# Side-chain replacements in a nanobody against FliS

The target is the flagellar secretion chaperone FliS from Bacillales.

Target sequence: MINSPYQKYQQSSVQTATSSQLVIMLYEGAIRFTKAGIEGIKKRNYEMANNNLKKAQAIIHELIASLNHNYEISKNLVVIYEYMLHLLIQSNVKKDEALANEVLEHLSELREAWKQAAKQSVGQLQTGAGSF

Starting nanobody, numbered sequentially along the chain: QVQLVESGGGLVQAGGSLRLSCAASGSNVQFFRMGWYRQAPGKQRELVAAINVLGITEYADSVKGRFTLSRDNAKNTVYLQMNSLKPEDTAVYYCNVRKKTDYWGQGTQVTVSS

Co-folded model of the target and the binder:
Amino acid sequence: MINSPYQKYQQSSVQTATSSQLVIMLYEGAIRFTKAGIEGIKKRNYEMANNNLKKAQAIIHELIASLNHNYEISKNLVVIYEYMLHLLIQSNVKKDEALANEVLEHLSELREAWKQAAKQSVGQLQTGAGSF
Amino acid sequence: QVQLVESGGGLVQAGGSLRLSCAASGSNVQFFRMGWYRQAPGKQRELVAAINVLGITEYADSVKGRFTLSRDNAKNTVYLQMNSLKPEDTAVYYCNVRKKTDYWGQGTQVTVSS
Repeated sequence: MINSPYQKYQQSSVQTATSSQLVIMLYEGAIRFTKAGIEGIKKRNYEMANNNLKKAQAIIHELIASLNHNYEISKNLVVIYEYMLHLLIQSNVKKDEALANEVLEHLSELREAWKQAAKQSVGQLQTGAGSF
Repeated sequence: QVQLVESGGGLVQAGGSLRLSCAASGSNVQFFRMGWYRQAPGKQRELVAAINVLGITEYADSVKGRFTLSRDNAKNTVYLQMNSLKPEDTAVYYCNVRKKTDYWGQGTQVTVSS
């Protein structure tokens, strides 16, 4: 890590904007796969449910693996990501769409929160504030 | 099914401080946007402060620098620390959590005398 506050500010701001766009795209992918998994459950197409719910889990694993643990926010994200993995696994095992619908609610909240973070990071770049 | 209970309101002189609490029950709210709104007589309910799942806060311009929102996930509670209170802050303050729909508390009265 570069140790100068100025260089950390520049690097953090650039990485935050790019990271927010990539994270939002991952949330959107997880939403799509979770919705397709729910449709599989509704139609009793358990191959469709299994395949799509596992793809959603893979995206959540990727989100966990990409966390920068130097930031306090990563502790909060690990908690909700692991909870969503639990819900996805249980939804698939039990063929219970209500558990997967709860995952959609959390993914939507996370997506909106990252959009807000991206807006604040752009403003903070002009003022020299940090980012994720 | 979320139930929200506000507390900490009351009468305070201008320049004083109050701390509002909102305890949530019925579900864990730590993963959702929570906030405080206020409504003065004859006015529309307006956002005062909100905190999202990432811990990012937003404040109304009229309260920036004076009010601080915090969240205690272990207690399922959000707090609004209100400093340097002005008569214009007089209102009923409502706690809110945004899920599929908005859930509201019953409100707590804050009265700031000059």

All structures and binding outcomes here are computed predictions, not measurements.

## Ile56→Leu

Q: The binder's Ile56, in CDR2, rests against target Ala117. What does its isomer leucine do there?

A: The replacement is predicted to strengthen binding and is carried forward. Leu56 lies against target Gln116 and Gln120. Branching farther from the backbone may suit this spot, where the target's helix runs into a loop.

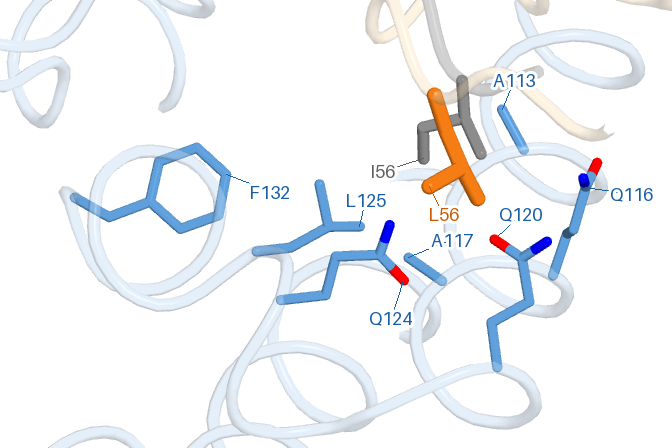
Ile56→Leu near target Gln116, Ala117 and Gln120, with the old side chain gray, the new one orange and target residues blue. The close-ups each come from a single predicted structure, whose polar contacts are dashed; a bond that most other predictions lack is treated as absent in the text.

## Gln30→Arg

Q: Gln30, in the binder's CDR1, touches target Val79. What comes of a longer, positively charged arginine?

A: Predicted binding stays about level, so Gln30 remains. Arg30 hydrogen-bonds to target Asn76 and lies along Val79 and Ile80. However, binder Phe31 leaves Val79 and binder Arg98 loses its salt bridge to target Glu109, so gains and losses may cancel.

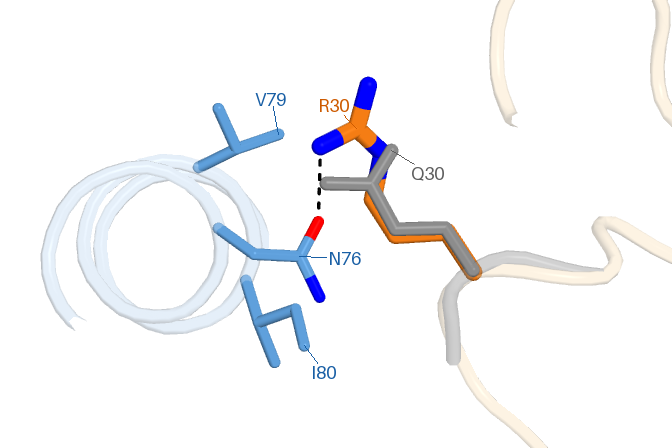
Gln30→Arg with target Asn76, Val79 and Ile80.

## Phe32→Tyr

Q: The binder's CDR1 residue Phe32 sits against target Glu105 and His106. Does adding a hydroxyl matter?

A: It makes little difference to predicted binding and is not adopted. Tyr32 still touches His106 and now hydrogen-bonds to Glu105. That bond may only repay the cost of taking water away from the polar groups.

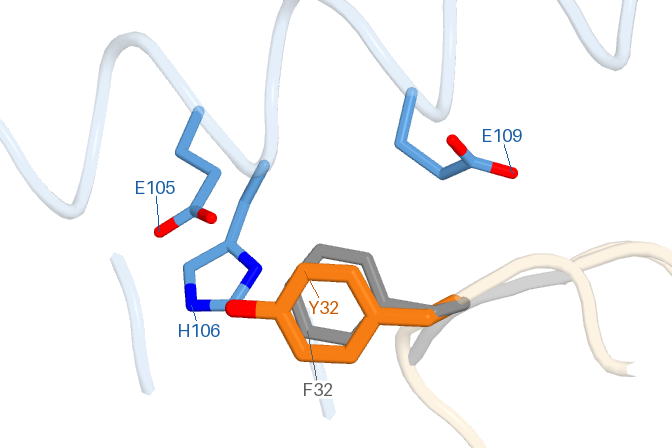
Phe32→Tyr with target Glu105, His106 and Glu109.

## Arg33→Ala, Leu54→Val and Leu56→Gly

Q: Binder Arg33, in CDR1, makes a backbone hydrogen bond to target Glu109. In CDR2, Leu54 nestles among target Ile73, Leu77, Ala113 and Trp114, while Leu56 meets Gln116 and Gln120. What if all three shrink?

A: This variant is predicted to weaken binding greatly and is dropped. The model cannot place it reliably on the target. Lost nonpolar surface and lost charge are both plausible causes, but no single replacement can be blamed.

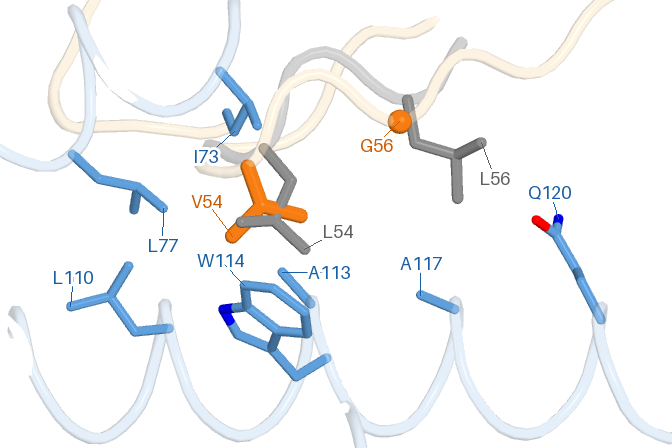
Leu54→Val and Leu56→Gly with target Ile73, Leu77, Ala113, Trp114, Ala117 and Gln120.

## Leu54→Asp

Q: Suppose only binder Leu54 changes, to aspartate. How does that sit with target Ile73, Leu77, Ala113 and Trp114?

A: Predicted binding weakens sharply, and leucine stays. No dependable bound arrangement emerges. Aspartate offers less nonpolar surface, and burying its charge among these hydrophobic residues would probably be costly.

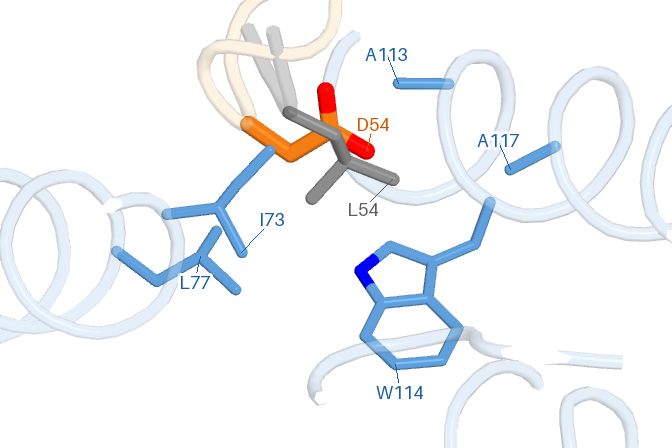
Leu54→Asp with target Ile73, Leu77, Ala113 and Trp114.

## Arg33→Glu

Q: Binder Arg33 holds target Glu109 through a backbone hydrogen bond. Does the sign of its side-chain charge matter?

A: The reversal is predicted to weaken binding substantially and is rejected. The backbone bond survives, but binder Arg98 loses its salt bridge to Glu109. A likely explanation is repulsion between the new carboxylate and this acidic stretch of the target.

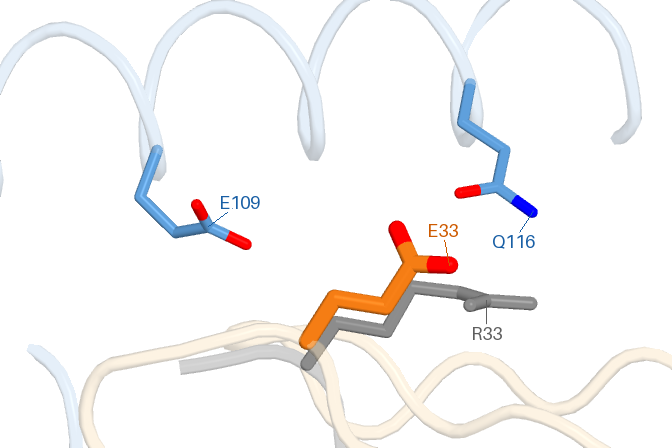
Arg33→Glu with target Glu109 and Gln116.

## Val53→Trp

Q: The binder's Val53, in CDR2, contacts target Glu109 and Leu110. What happens with a much larger tryptophan?

A: A large loss of binding is predicted, so valine is retained. The variant's position on the target becomes uncertain. There may be too little room for an indole ring against this helix.

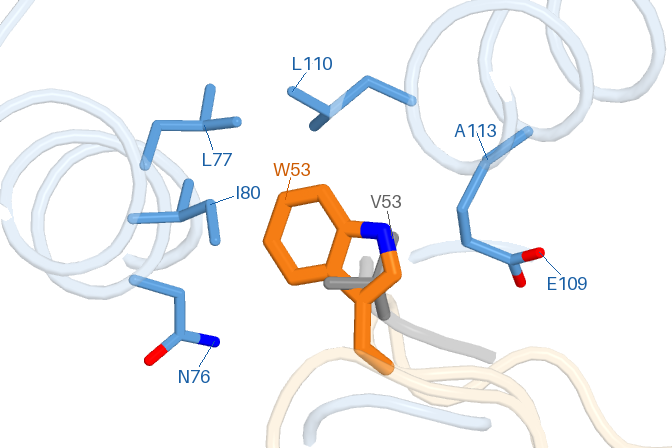
Val53→Trp with target Ile80, Glu109, Leu110 and Ala113.

## Leu54→Ala

Q: Binder Leu54 reaches target Ile73, Leu77, Ala113 and Trp114. How does alanine, also nonpolar but smaller, compare?

A: Binding is expected to weaken greatly, and the variant is set aside. The model finds no convincing way to dock it. Since alanine adds no charge, the result suggests that this hydrophobic pocket needs filling.

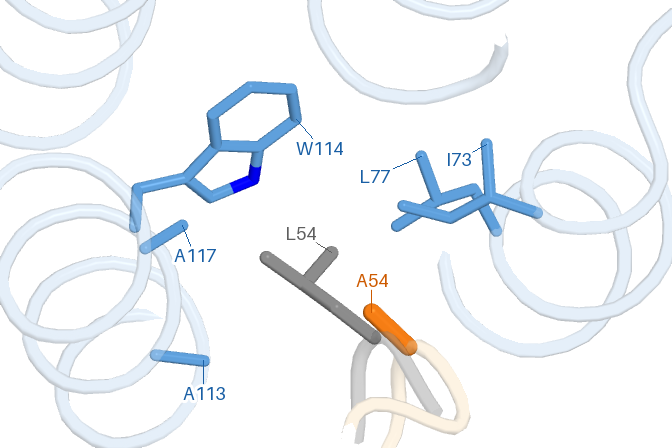
Leu54→Ala, laid onto the earlier design's pose, with target Ile73, Leu77, Ala113 and Trp114.

## Phe32→Trp

Q: Binder Phe32 lies against target Glu105 and His106. What does a larger aromatic ring do here?

A: Tryptophan is predicted to strengthen binding and joins Leu56 in the best design so far. Trp32 spans Glu105, His106 and Glu109, and binder Lys100, in CDR3, now touches Glu105. The broader ring probably covers more of the helix face than phenylalanine or tyrosine can.

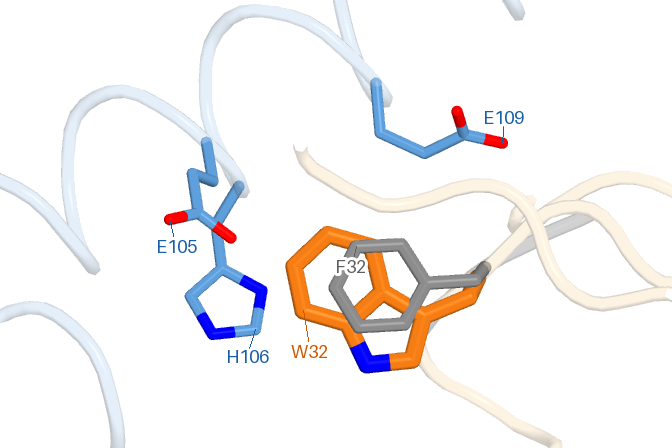
Phe32→Trp with target Glu105, His106 and Glu109.

## Arg33→Lys

Q: What if binder Arg33, with its backbone bond to target Glu109, becomes lysine, another positive residue?

A: Predicted binding is essentially unchanged, and arginine stays. The backbone bond persists, although binder Glu58, Arg98 and Lys100 lose their respective contacts with target Gln116, Glu109 and Glu105. Set beside glutamate, lysine suggests that charge matters more here than exact shape. The Arg98 bridge disappears in both variants, so its loss alone cannot explain glutamate's effect.

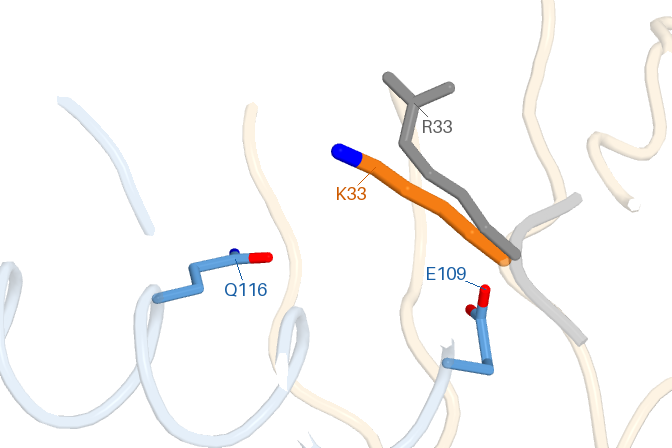
Arg33→Lys with target Glu109 and Gln116.

## Trp32→Ser

Q: Binder Trp32 covers target Glu105, His106 and Glu109. How does a small, polar serine fare on this polar surface?

A: It is predicted to weaken binding, so tryptophan is kept. Ser32 only grazes Glu109, and binder Arg33 loses its backbone bond to that residue. A new salt bridge from binder Lys99 to Glu105 apparently cannot make up for the missing ring.

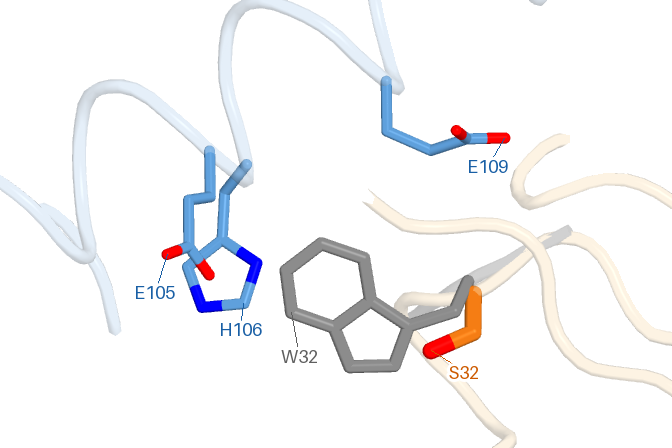
Trp32→Ser with target Glu105, His106 and Glu109.

## Phe31→Val

Q: Phe31, in the binder's CDR1, meets target Val79, Ile80, Tyr83 and His106. What follows from replacing it with valine?

A: Weaker binding is predicted, and Phe31 remains. Val31 touches Ile80, His106 and Glu109 but misses Val79 and Tyr83. Binder Asn28 and Gln30 gain contacts with Tyr83 and Ile80, while Val53 loses target Glu109 and Glu58 loses Gln116. Valine seems too short to bridge the target's helices as the ring does.

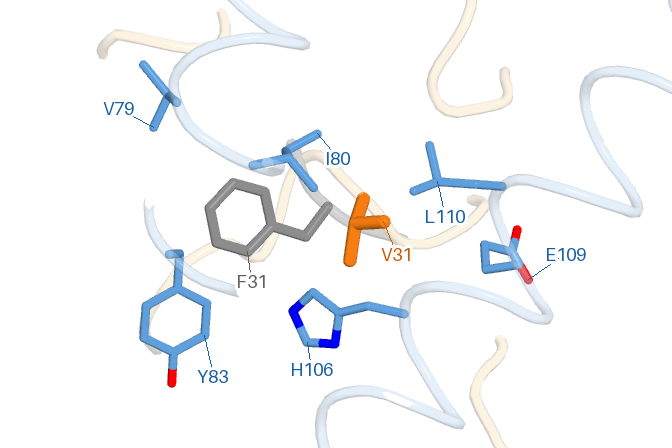
Phe31→Val with target Val79, Ile80, Tyr83, His106 and Glu109.

## Asn52→Gln

Q: The binder's CDR2 residue Asn52 touches target Ala113 and hydrogen-bonds to Gln116. What does one extra methylene change?

A: The longer amide is predicted to weaken binding and is not kept. Gln52 still touches Ala113, but it bonds to that residue's backbone instead of to Gln116. Asparagine's length probably positions the amide better.

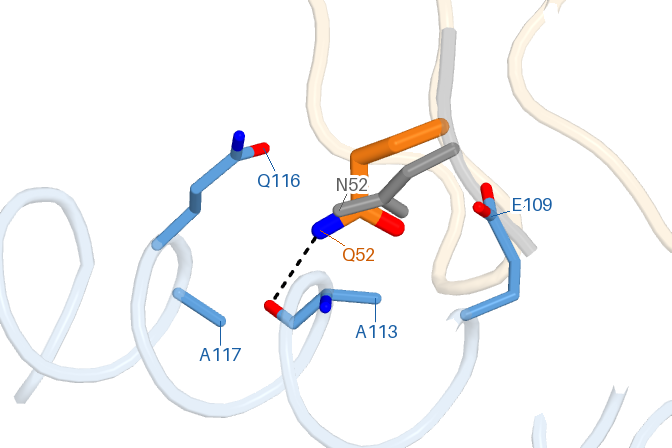
Asn52→Gln with target Ala113 and Gln116.

## Gln30→Leu, Phe31→Arg and Leu54→Phe

Q: Binder Gln30 brushes target Asn76 and Val79, Phe31 meets Val79, Ile80, Tyr83 and His106, and Leu54 contacts Leu77, Ala113 and Trp114. What do leucine, arginine and phenylalanine, respectively, do together?

A: They are predicted to weaken binding severely, and none is adopted. No trustworthy complex results. Arg31 could put charge on a largely nonpolar patch and Phe54 could crowd its pocket, but their effects cannot be separated.

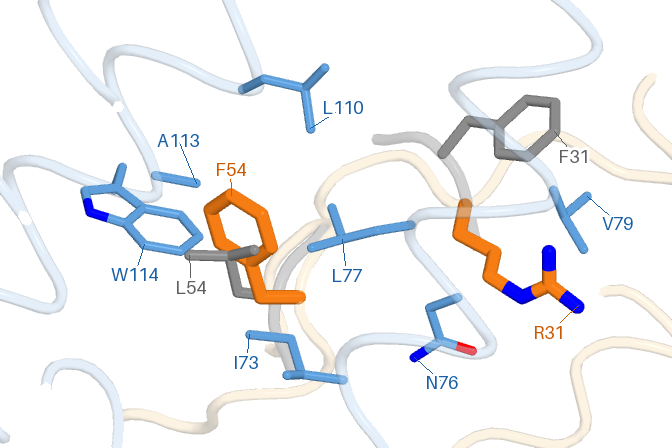
Leu54→Phe and Phe31→Arg with target Leu77, Val79, Ala113 and Trp114.

## Phe31→Met, Trp32→Tyr and Glu58→Asn

Q: Binder Phe31 contacts target Val79, Ile80, Tyr83 and His106, and Trp32 covers Glu105, His106 and Glu109. Glu58, in CDR2, hydrogen-bonds to target Gln116. How do methionine, tyrosine and asparagine compare?

A: Predicted binding falls steeply, and the variant is discarded. Met31 loses Val79, Tyr32 bonds to Glu105 and touches His106 but misses Glu109, and Asn58 only skims Gln116 and Gln120. Binder Asn28 gains a hydrogen bond to Tyr83, while Arg98 loses its salt bridge. Several losses may add up, though their shares are unknown.

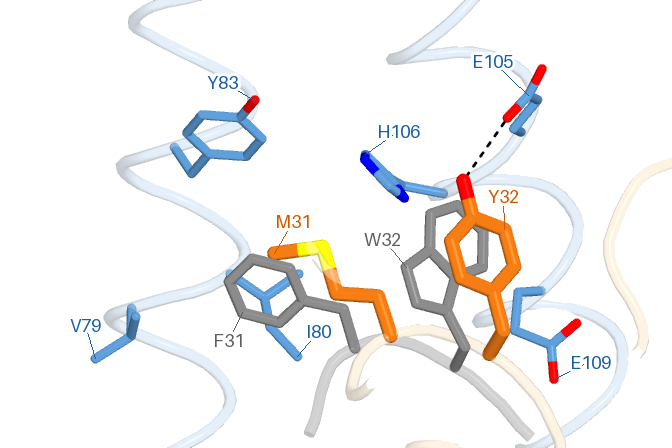
Phe31→Met and Trp32→Tyr with target Val79, Ile80, Tyr83, Glu105, His106 and Glu109.

## Leu54→Gly

Q: Binder Leu54 sits against target Leu77, Ala113 and Trp114. What happens with no side chain at all?

A: Glycine is predicted to weaken binding greatly and is rejected. The nanobody shifts, leaving Gly54 in faint contact with target Ile73, Asn76 and Leu77. Binder Val53 gains target Ile80, but Arg33 loses its bond to Glu109, and Asn52 and Leu56 both lose Gln116. Leucine appears to anchor the surrounding interface.

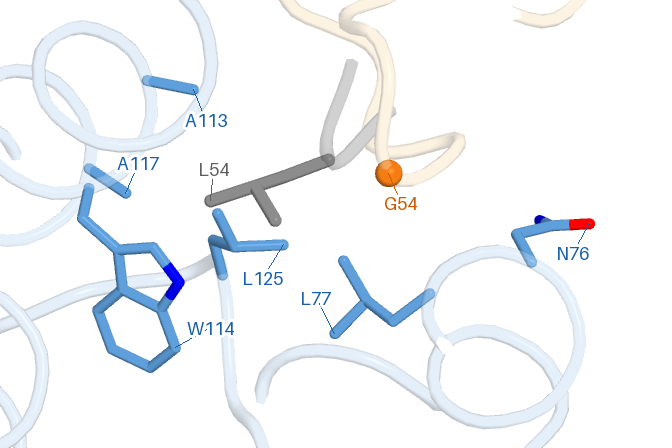
Leu54→Gly with target Asn76, Leu77, Ala113 and Trp114.

## Leu54→His

Q: What about histidine, closer in size, in place of binder Leu54 among target Leu77, Ala113 and Trp114?

A: Much weaker binding is predicted, so leucine stays. His54 keeps those neighbors and adds target Leu110, so contacts alone do not explain the result. Burying polar ring nitrogens may be the cost, implying that the pocket needs nonpolar character as well as bulk.

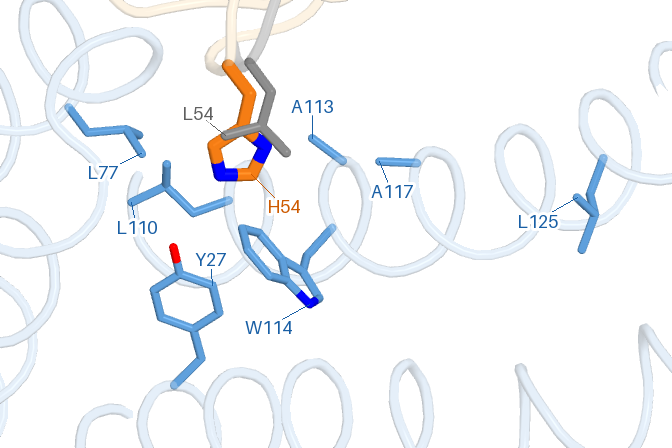
Leu54→His with target Leu77, Leu110, Ala113 and Trp114.

## Asn28→Ile, Gln30→Arg and Lys99→Arg

Q: In the binder's CDR1, Asn28 has no lasting target contact and Gln30 brushes target Asn76 and Val79. Lys99, in CDR3, just reaches target Glu105. What do isoleucine at 28 and arginine at 30 and 99 do?

A: Together they are predicted to strengthen binding, and all are carried forward. Arg30 hydrogen-bonds to Asn76 and lies against Val79 and Ile80, Arg99 forms a salt bridge with Glu105, and Ile28 makes no steady contact. The binder's framework Asn73 also bonds to Asn76, while Phe31 loses Val79, Glu58 loses Gln116 and Arg98 loses Glu109. The new polar contacts may outweigh those losses, but no single replacement can take the credit, and Arg30 alone was neutral in an earlier design.

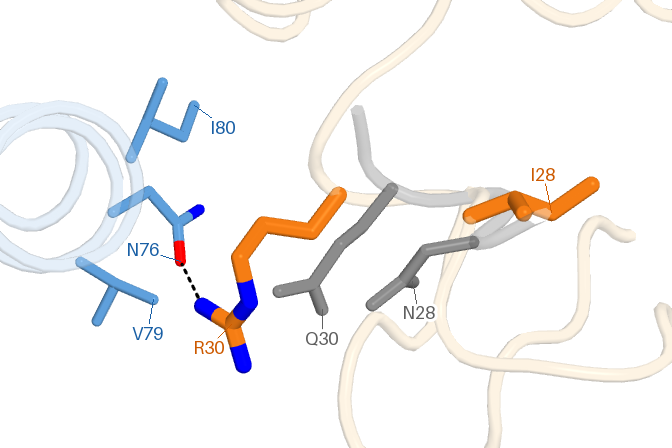
Gln30→Arg and Asn28→Ile with target Asn76, Val79 and Ile80.

## What FliS wants from a binder

The best design overall carries Asn28→Ile, Gln30→Arg, Phe32→Trp, Ile56→Leu and Lys99→Arg. It is predicted to bind far more strongly than the starting nanobody, with a confidently modelled interface.

Its sequence: QVQLVESGGGLVQAGGSLRLSCAASGSIVRFWRMGWYRQAPGKQRELVAAINVLGLTEYADSVKGRFTLSRDNAKNTVYLQMNSLKPEDTAVYYCNVRRKTDYWGQGTQVTVSS

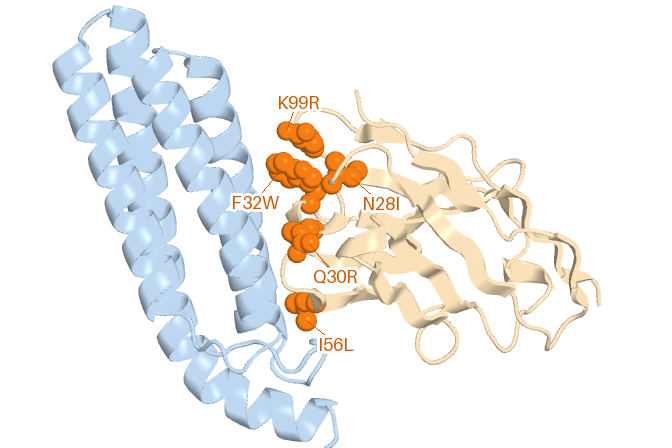
The whole final complex, with the target pale blue, the binder pale orange and side chains that differ from the start as orange spheres.

The predictions favor a nonpolar anchor in CDR2: leucine at binder position 54, among target Ile73, Leu77, Ala113 and Trp114. Beside it they favor a compact valine at 53, asparagine at 52 to bond with target Gln116, and leucine at 56 against Gln116, Ala117 and Gln120.

In CDR1 they favor broad aromatic rings, with Phe31 against target Ile80, Tyr83 and His106, and Trp32 across Glu105, His106 and Glu109. Positive charge appears to suit this acidic stretch: arginine or lysine at binder position 33, with Arg99 and Lys100 pairing with target Glu105. Binder Arg30 and Asn73 bond to target Asn76, though their individual value is unproven.

The predictions argue against small, polar or charged residues at binder position 54, tryptophan's bulk at 53, a longer amide at 52, small side chains at 31 or 32, and negative charge at 33.